Mutating a minibinder against MazF

The target is the putative bacterial endoribonuclease MazF.

Target sequence: MNRGEIWTVAGGVYAAKPRPAVIIQDDLFDGTSSVTVAPMTSALLDAPLMRIRIAGGGDRLSGLDHDSDVMVDKLTTVRRSSVHSRLGRLTAEQVVEVERAMMAFLGLAR

Starting minibinder sequence: MLLTKEQLRKIAEKMVKSEEALLKFVEALVGVGDPDHIEPARKFLQEQIKEGGVKVDTSGFSDEEIIELAEDLLDALQEVVREQ

Predicted structure:
């Protein structure tokens, strides 16, 4: 599991059914029983400060069936045992977009 | 408040110069809400205190005190960013 990868997550506060999430966790937090993630949703919303749109379908790197939003306003930790299947990953540019949005949401962007 | 505003400001002024430190802080801030992440977050915050030239040891802080420290430091960081 590496930052920028997209995995299915089930259980915890946000999902009873398997849902995609982006791994946010840095190596600093290696060895924890939990991992920091940004949940994703295909219920698209035009909220560019809190949502990063990732294209789905086709042979895309993300492995998503449908266009989905990364929800940077809902960062959370989930048990590693709740992380199941790797779908794909974000591009390097998309990782930068997510990182900037996380910082902007917390008032830390310059 | 566990640290003074001047101490928090020193740490924040150092941290805002490093995008990597800010990204790790975001993860630490989320992590203080999870008992499994408190110790990594404490270690990260202690490192930032040291990098800021502040002589405070967090090893004796309770989990609640680490959460308070993270929130106080968030406020200080937001102030520094706002002023730039």

All structures and mutation effects described here come from computation, and none has been measured.

The first candidate changes the binder's glutamate 19 to proline, aspartate 36 to leucine and valine 81 to alanine. It is a far poorer predicted binder than the starting design, which remains the reference. In the reference, Asp36 hydrogen-bonds to the target's Ser33 and Ser34 and forms a salt bridge with its Arg79, while Val81 rests against its Leu108. Leucine cannot make those polar bonds, and alanine offers less surface for packing. Glu19 has no steady partner, but proline could distort its helix. The candidate cannot be placed reliably on the target, so any of these changes may be responsible.

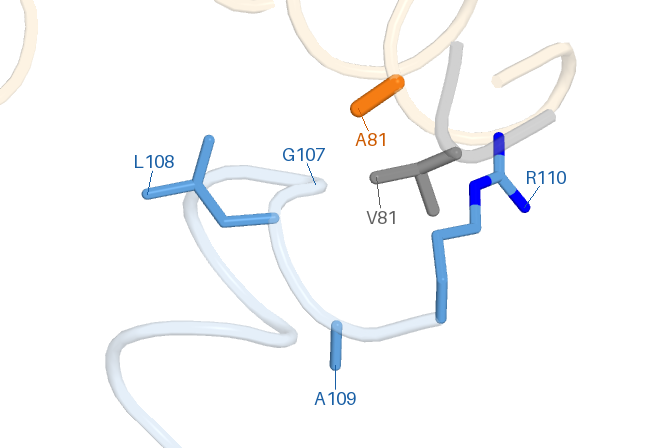
Valine 81 to alanine near target Leu108 and Ala109, with the old side chain gray, the new one orange and target residues blue. Here and below, any dashes link polar atoms that lie close in one sampled model; only those that persist from model to model count as bonds in the text.

The next candidate mutates aspartate 34 to glutamate and histidine 37 to aspartate. Predicted binding is much weaker, and neither mutation is kept. Both positions lie in a binder loop, where Asp34 hydrogen-bonds to target Ser34 and Thr77. His37 lies against target Thr32, Ser34 and Thr77 and bonds to the Ser34 backbone. The new contacts are uncertain, but lengthening one acid and adding another nearby may upset this closely spaced polar network.

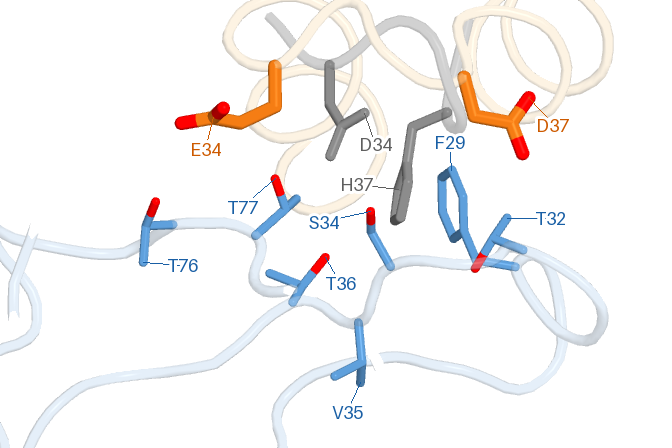
Histidine 37 to aspartate and aspartate 34 to glutamate, overlaid on the reference pose near target Thr32, Ser34 and Thr77.

Changing alanine 28 to serine and leucine 77 to proline gives a large predicted loss, so the reference stands. The original residues only graze the target, Ala28 at its Phe29 and Leu77 at its Leu108, and the candidate has no dependable bound structure. With so little contact at stake, a plausible cause is proline disrupting the binder's fourth helix, since it lacks the amide hydrogen that a helical backbone needs.

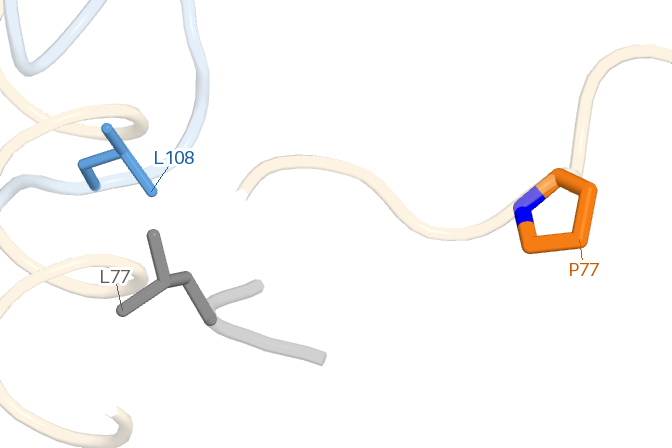
Leucine 77 to proline, overlaid on the reference pose beside target Leu108.

Glutamate 47 to arginine, in the binder's third helix, is predicted to improve binding, and this candidate becomes the reference. The mutation reverses a charge, but neither side chain makes lasting contact with the target, so the contacts do not explain the gain.

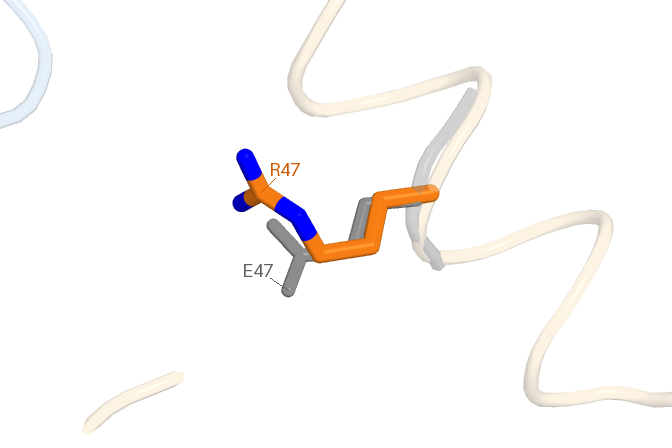
Glutamate 47 to arginine, with no target residue near enough to be drawn.

With leucine 74 changed to isoleucine, the design is a much poorer predicted binder, and leucine stays. Leu74, in the fourth helix, packs against target Leu108, whereas the isoleucine version finds no well-defined position on the target. Isoleucine is just as large and similarly hydrophobic, but it branches closer to the backbone. Because the mutation stands alone, it suggests that side-chain shape matters here.

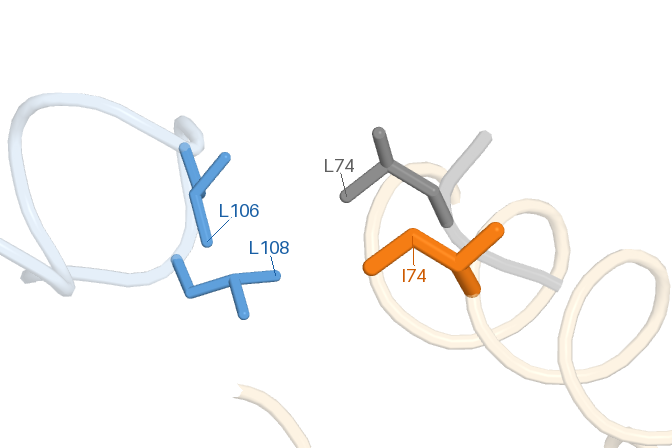
Leucine 74 to isoleucine beside target Leu106 and Leu108.

Leucine 22 to aspartate is predicted to impair binding severely and is dropped. Leu22 extends from the binder's second helix to target Met103. No trustworthy complex emerges with aspartate, probably because a short, charged group is costly to strip of water and makes a poor partner for the nonpolar methionine.

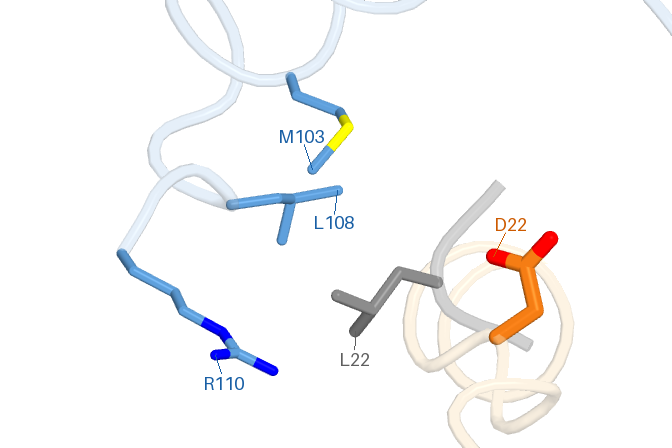
Leucine 22 to aspartate near target Met103, Leu108 and Arg110.

The next candidate combines glutamate 27 to asparagine, histidine 37 to glutamine and valine 81 to threonine. Predicted binding is much stronger, and all three enter the reference. Asn27, in the second helix, gives up the glutamate's salt bridge to target Arg3 and its packing against Gln25. It keeps the bond to the target's Asp26 backbone and adds one to Thr36. Gln37 retains the histidine's bond to the target's Ser34 backbone and adds hydrogen bonds to its Gln25, Ser34 and Thr36. Thr81 still meets target Leu108 and now reaches Ala109 and Arg110.

Elsewhere, binder Ala41 gains contact with target Phe29, and binder Val16 loses its backbone bond to target Arg110. Amide side chains both donate and accept hydrogen bonds, which may suit the hydroxyl-rich surface around target Thr36, although no single mutation can be credited.

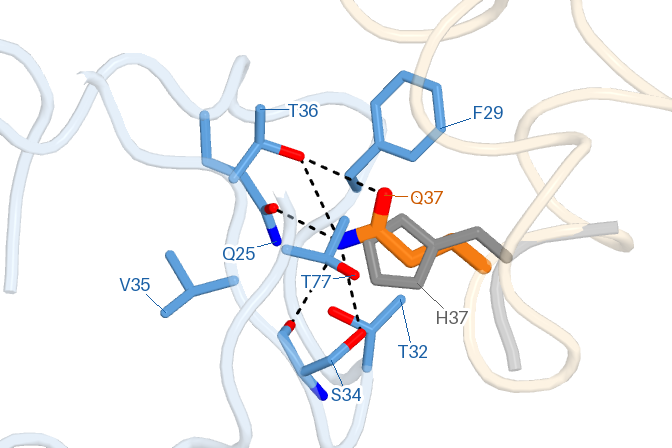
Histidine 37 to glutamine among target Gln25, Phe29, Ser34 and Thr36.

Mutating leucine 29 to isoleucine and leucine 77 to phenylalanine produces a far poorer predicted binder, leaving the reference unchanged. Binder Leu29 sits against target Leu106, and binder Leu77 lies at the edge of target Leu108. The candidate's placement is unresolved. Altered branching at 29 or a bulky ring at 77 could disturb the hydrophobic packing, but the two effects cannot be separated.

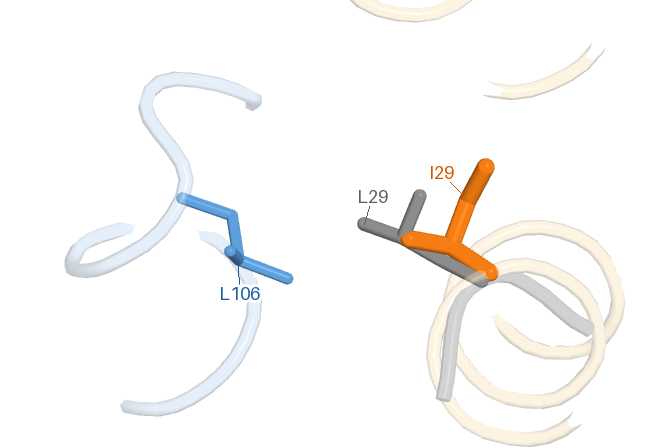
Leucine 29 to isoleucine, overlaid on the reference pose beside target Leu106.

Glutamate 19 to lysine, together with valine 26 to isoleucine, yields a predicted gain and a new reference. Both sit in the second helix. By this stage Glu19 touches target Met103, and lysine does the same. Where Val26 meets only target Leu106, Ile26 also reaches Met102, Met103 and Leu108. Binder Leu77 settles against target Leu108 too, although Gln37 loses its bond to the target's Ser34 backbone and Ala41 draws away from target Phe29. The extra carbon at 26 may fill the hydrophobic patch more completely, but the charge reversal at 19 could also contribute.

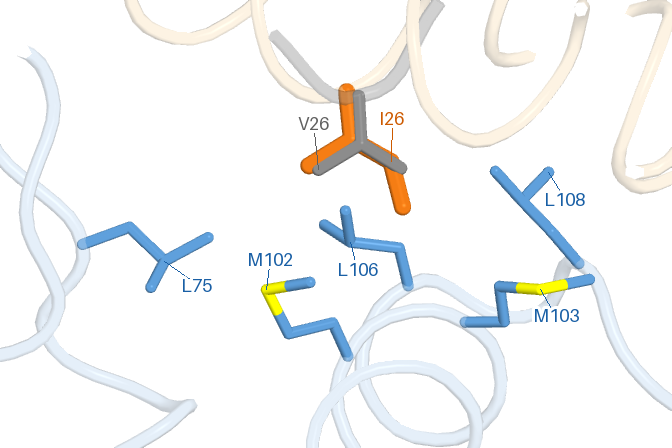
Valine 26 to isoleucine among target Met102, Met103, Leu106 and Leu108.

When glutamate 20 and leucine 22 both change to lysine, predicted binding is much weaker, and the candidate is set aside. Position 20 has no steady target partner before or after. Lys22 preserves the leucine's contact with target Met103 and even adds a hydrogen bond to the target's Leu108 backbone, so an extra bond does not guarantee a better design. Taken with the earlier aspartate, this suggests that position 22 prefers a nonpolar side chain to either charge, though Lys20 may share the blame.

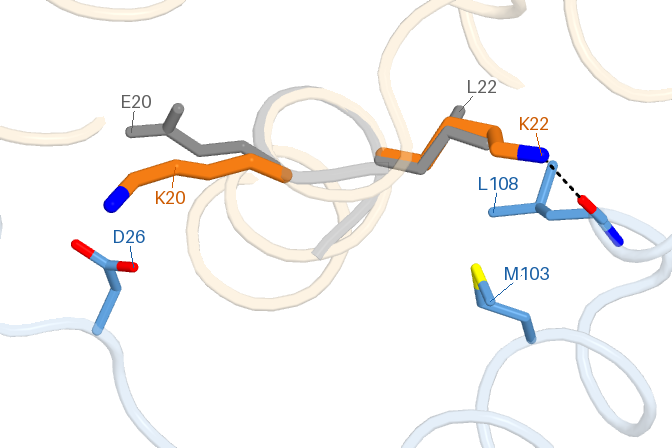
Leucine 22 to lysine and glutamate 20 to lysine, with target Asp26, Met103 and Leu108.

Another candidate pairs lysine 24 to asparagine with phenylalanine 44 to arginine. The predicted loss is large, and the reference holds. Lys24 forms a salt bridge with target Asp26, and Phe44, in the third helix, leans on target Leu28. The candidate gives no reliable picture of its contacts, but neutral asparagine cannot maintain the ion pair, and arginine is probably a poor substitute for an aromatic ring beside leucine.

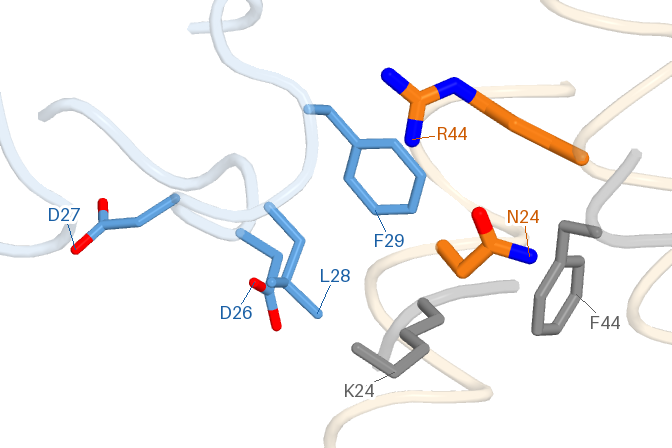
Lysine 24 to asparagine and phenylalanine 44 to arginine near target Asp26, Leu28 and Phe29.

Asparagine 27 to leucine with glutamine 78 to glutamate is predicted to impair binding greatly, and neither is retained. How this candidate would sit on the target is unclear. A leucine side chain cannot reproduce the hydrogen bonds from Asn27 to target Thr36 and the Asp26 backbone. Gln78, in the fourth helix, bonds to the backbone of target Leu106, presumably as a donor, a role that charged glutamate cannot fill. Either change could leave a polar group without a partner.

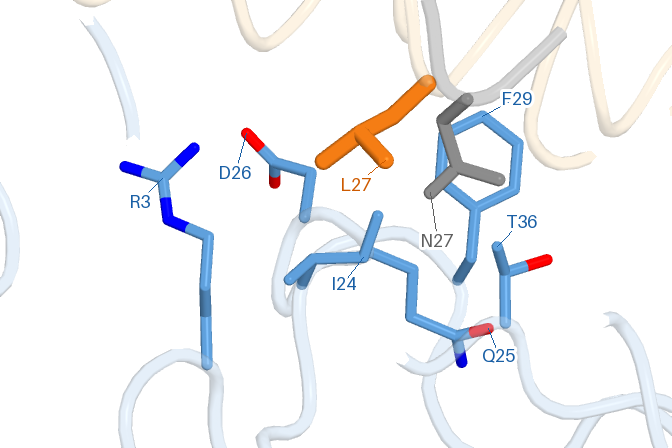
Asparagine 27 to leucine near target Asp26, Phe29 and Thr36.

Next come asparagine 27 to threonine, aspartate 34 to asparagine and glutamine 37 to phenylalanine. The result is a poorer predicted binder and is not carried forward. Thr27 touches target Gln25 and Phe29 but lacks the asparagine's hydrogen bonds. Asn34 only brushes target Ser34 and Thr77, to which the aspartate bonds. Phe37 covers target Gln25, Phe29, Thr32, Ser34 and Thr77 without the glutamine's polar links. Binder Asp36 gains contact with target Thr32 and a bond to the Ser33 backbone, yet overall, packing seems not to compensate for lost hydrogen bonds on this surface.

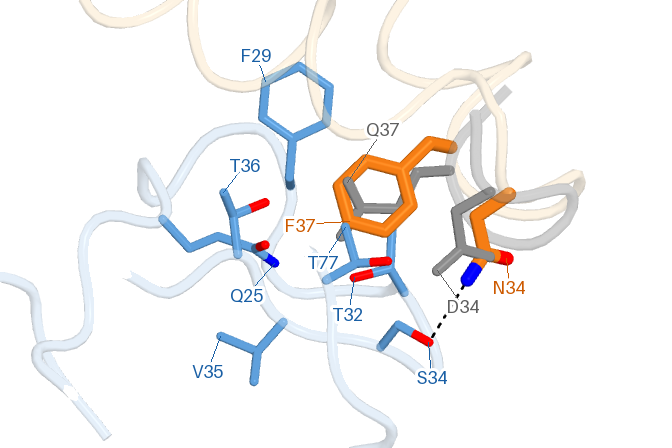
Glutamine 37 to phenylalanine and aspartate 34 to asparagine near target Phe29, Ser34, Thr36 and Thr77.

Changing lysine 24 to glycine, alanine 41 to phenylalanine and threonine 81 to glutamine makes predicted binding far weaker, so the reference is kept. Gly24 forfeits the salt bridge to target Asp26 and may loosen the second helix. Phe41, despite its size, only skims target Phe29, as alanine does, and binder Gln37 loses its contact with that ring. Gln81 stays against target Leu108 and bonds to its backbone, but no longer meets Ala109. The lost contacts may outweigh the new bond.

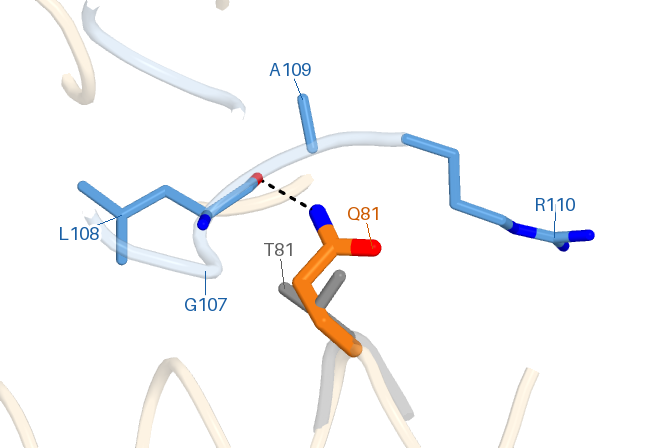
Threonine 81 to glutamine beside target Gly107, Leu108, Ala109 and Arg110.

A candidate with lysine 24 to asparagine and asparagine 27 to alanine shows a large predicted loss and is discarded. It has no convincing bound arrangement. In the reference, both positions hold target Asp26, Lys24 through its charge and Asn27 through the backbone, and Asn27 also bonds to target Thr36. Replacing both probably releases this part of the interface.

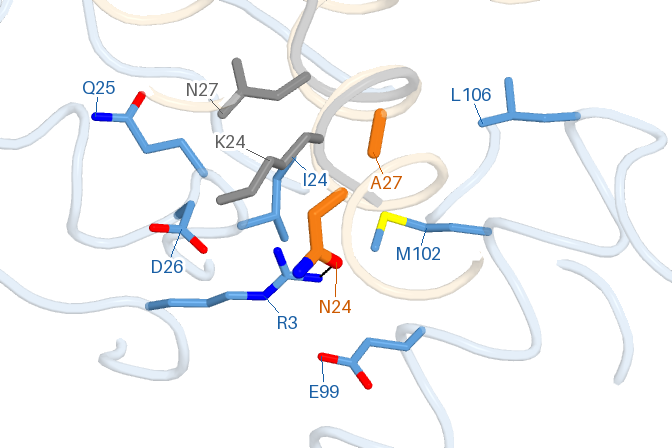
Asparagine 27 to alanine and lysine 24 to asparagine near target Arg3, Gln25 and Asp26.

Asparagine 27 to glutamine, combined with aspartate 34 to histidine, is predicted to impair binding, and the reference stays. Gln27 preserves the bonds to target Thr36 and the Asp26 backbone and adds one to Gln25. His34 bonds to the backbone of target Thr77 in place of the aspartate's bonds to the Ser34 and Thr77 side chains. Meanwhile, binder Asp36 gains bonds to target Ser33 and Ser34, and binder Leu77 slips off target Leu108. Losing Asp34 may be the costlier change, but these mixed contacts do not settle the cause.

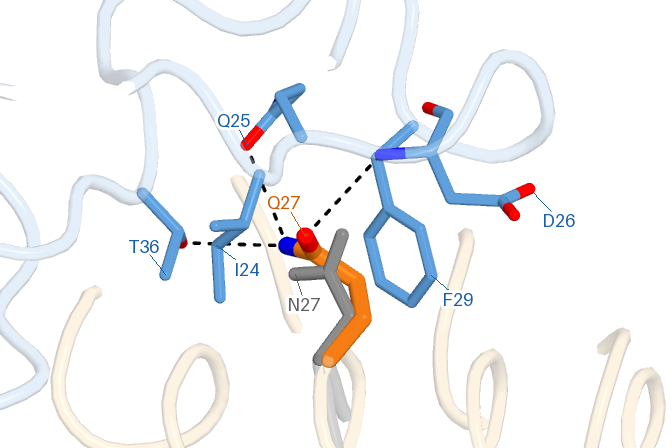
Asparagine 27 to glutamine near target Gln25, Asp26, Phe29 and Thr36.

The best design overall carries glutamate 19 to lysine, valine 26 to isoleucine, glutamate 27 to asparagine, histidine 37 to glutamine, glutamate 47 to arginine and valine 81 to threonine. It is a far better predicted binder than the starting design, and its interface is modelled with confidence.

Final sequence: MLLTKEQLRKIAEKMVKSKEALLKFINALVGVGDPDQIEPARKFLQRQIKEGGVKVDTSGFSDEEIIELAEDLLDALQEVTREQ

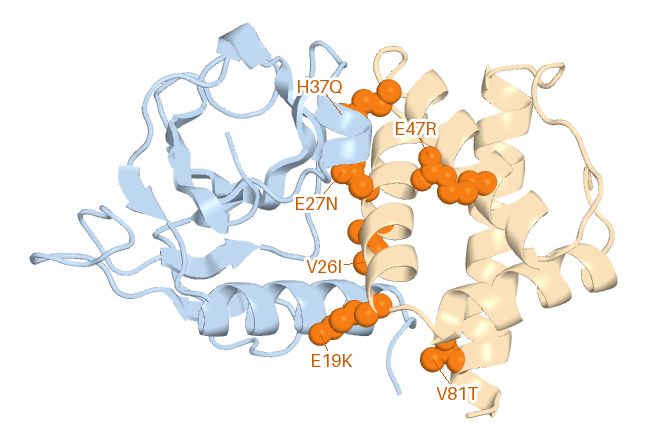
The whole final complex, with the target pale blue, the binder pale orange and the side chains that differ from the start as orange spheres.

The predictions favor a binder that fits nonpolar side chains closely against the target's Met102, Met103, Leu106 and Leu108. Leucines at binder positions 22, 29, 74 and 77 and isoleucine at 26 serve this patch, with Gln78 bonding to the target backbone and Thr81 packing alongside. Binder Leu23 and Val30 also pack against the target, but no candidate tests them.

On the target's polar surface, the predictions favor hydrogen-bonding partners: binder Asn27 and Gln37 around target Thr36, and binder Asp34 facing target Ser34 and Thr77. The best design also retains the salt bridges from binder Lys24 to target Asp26 and from binder Asp36 to target Arg79. Binder Arg47 is favored without any steady contact.

The predictions argue against charge at binder position 22, isoleucine at 74, proline within the helices, and removal of the hydrogen bonds or salt bridges at 24, 27, 34, 36 and 37. Only positions 22, 47 and 74 are tested alone, so the other preferences are inferred from combined mutations and their modelled contacts.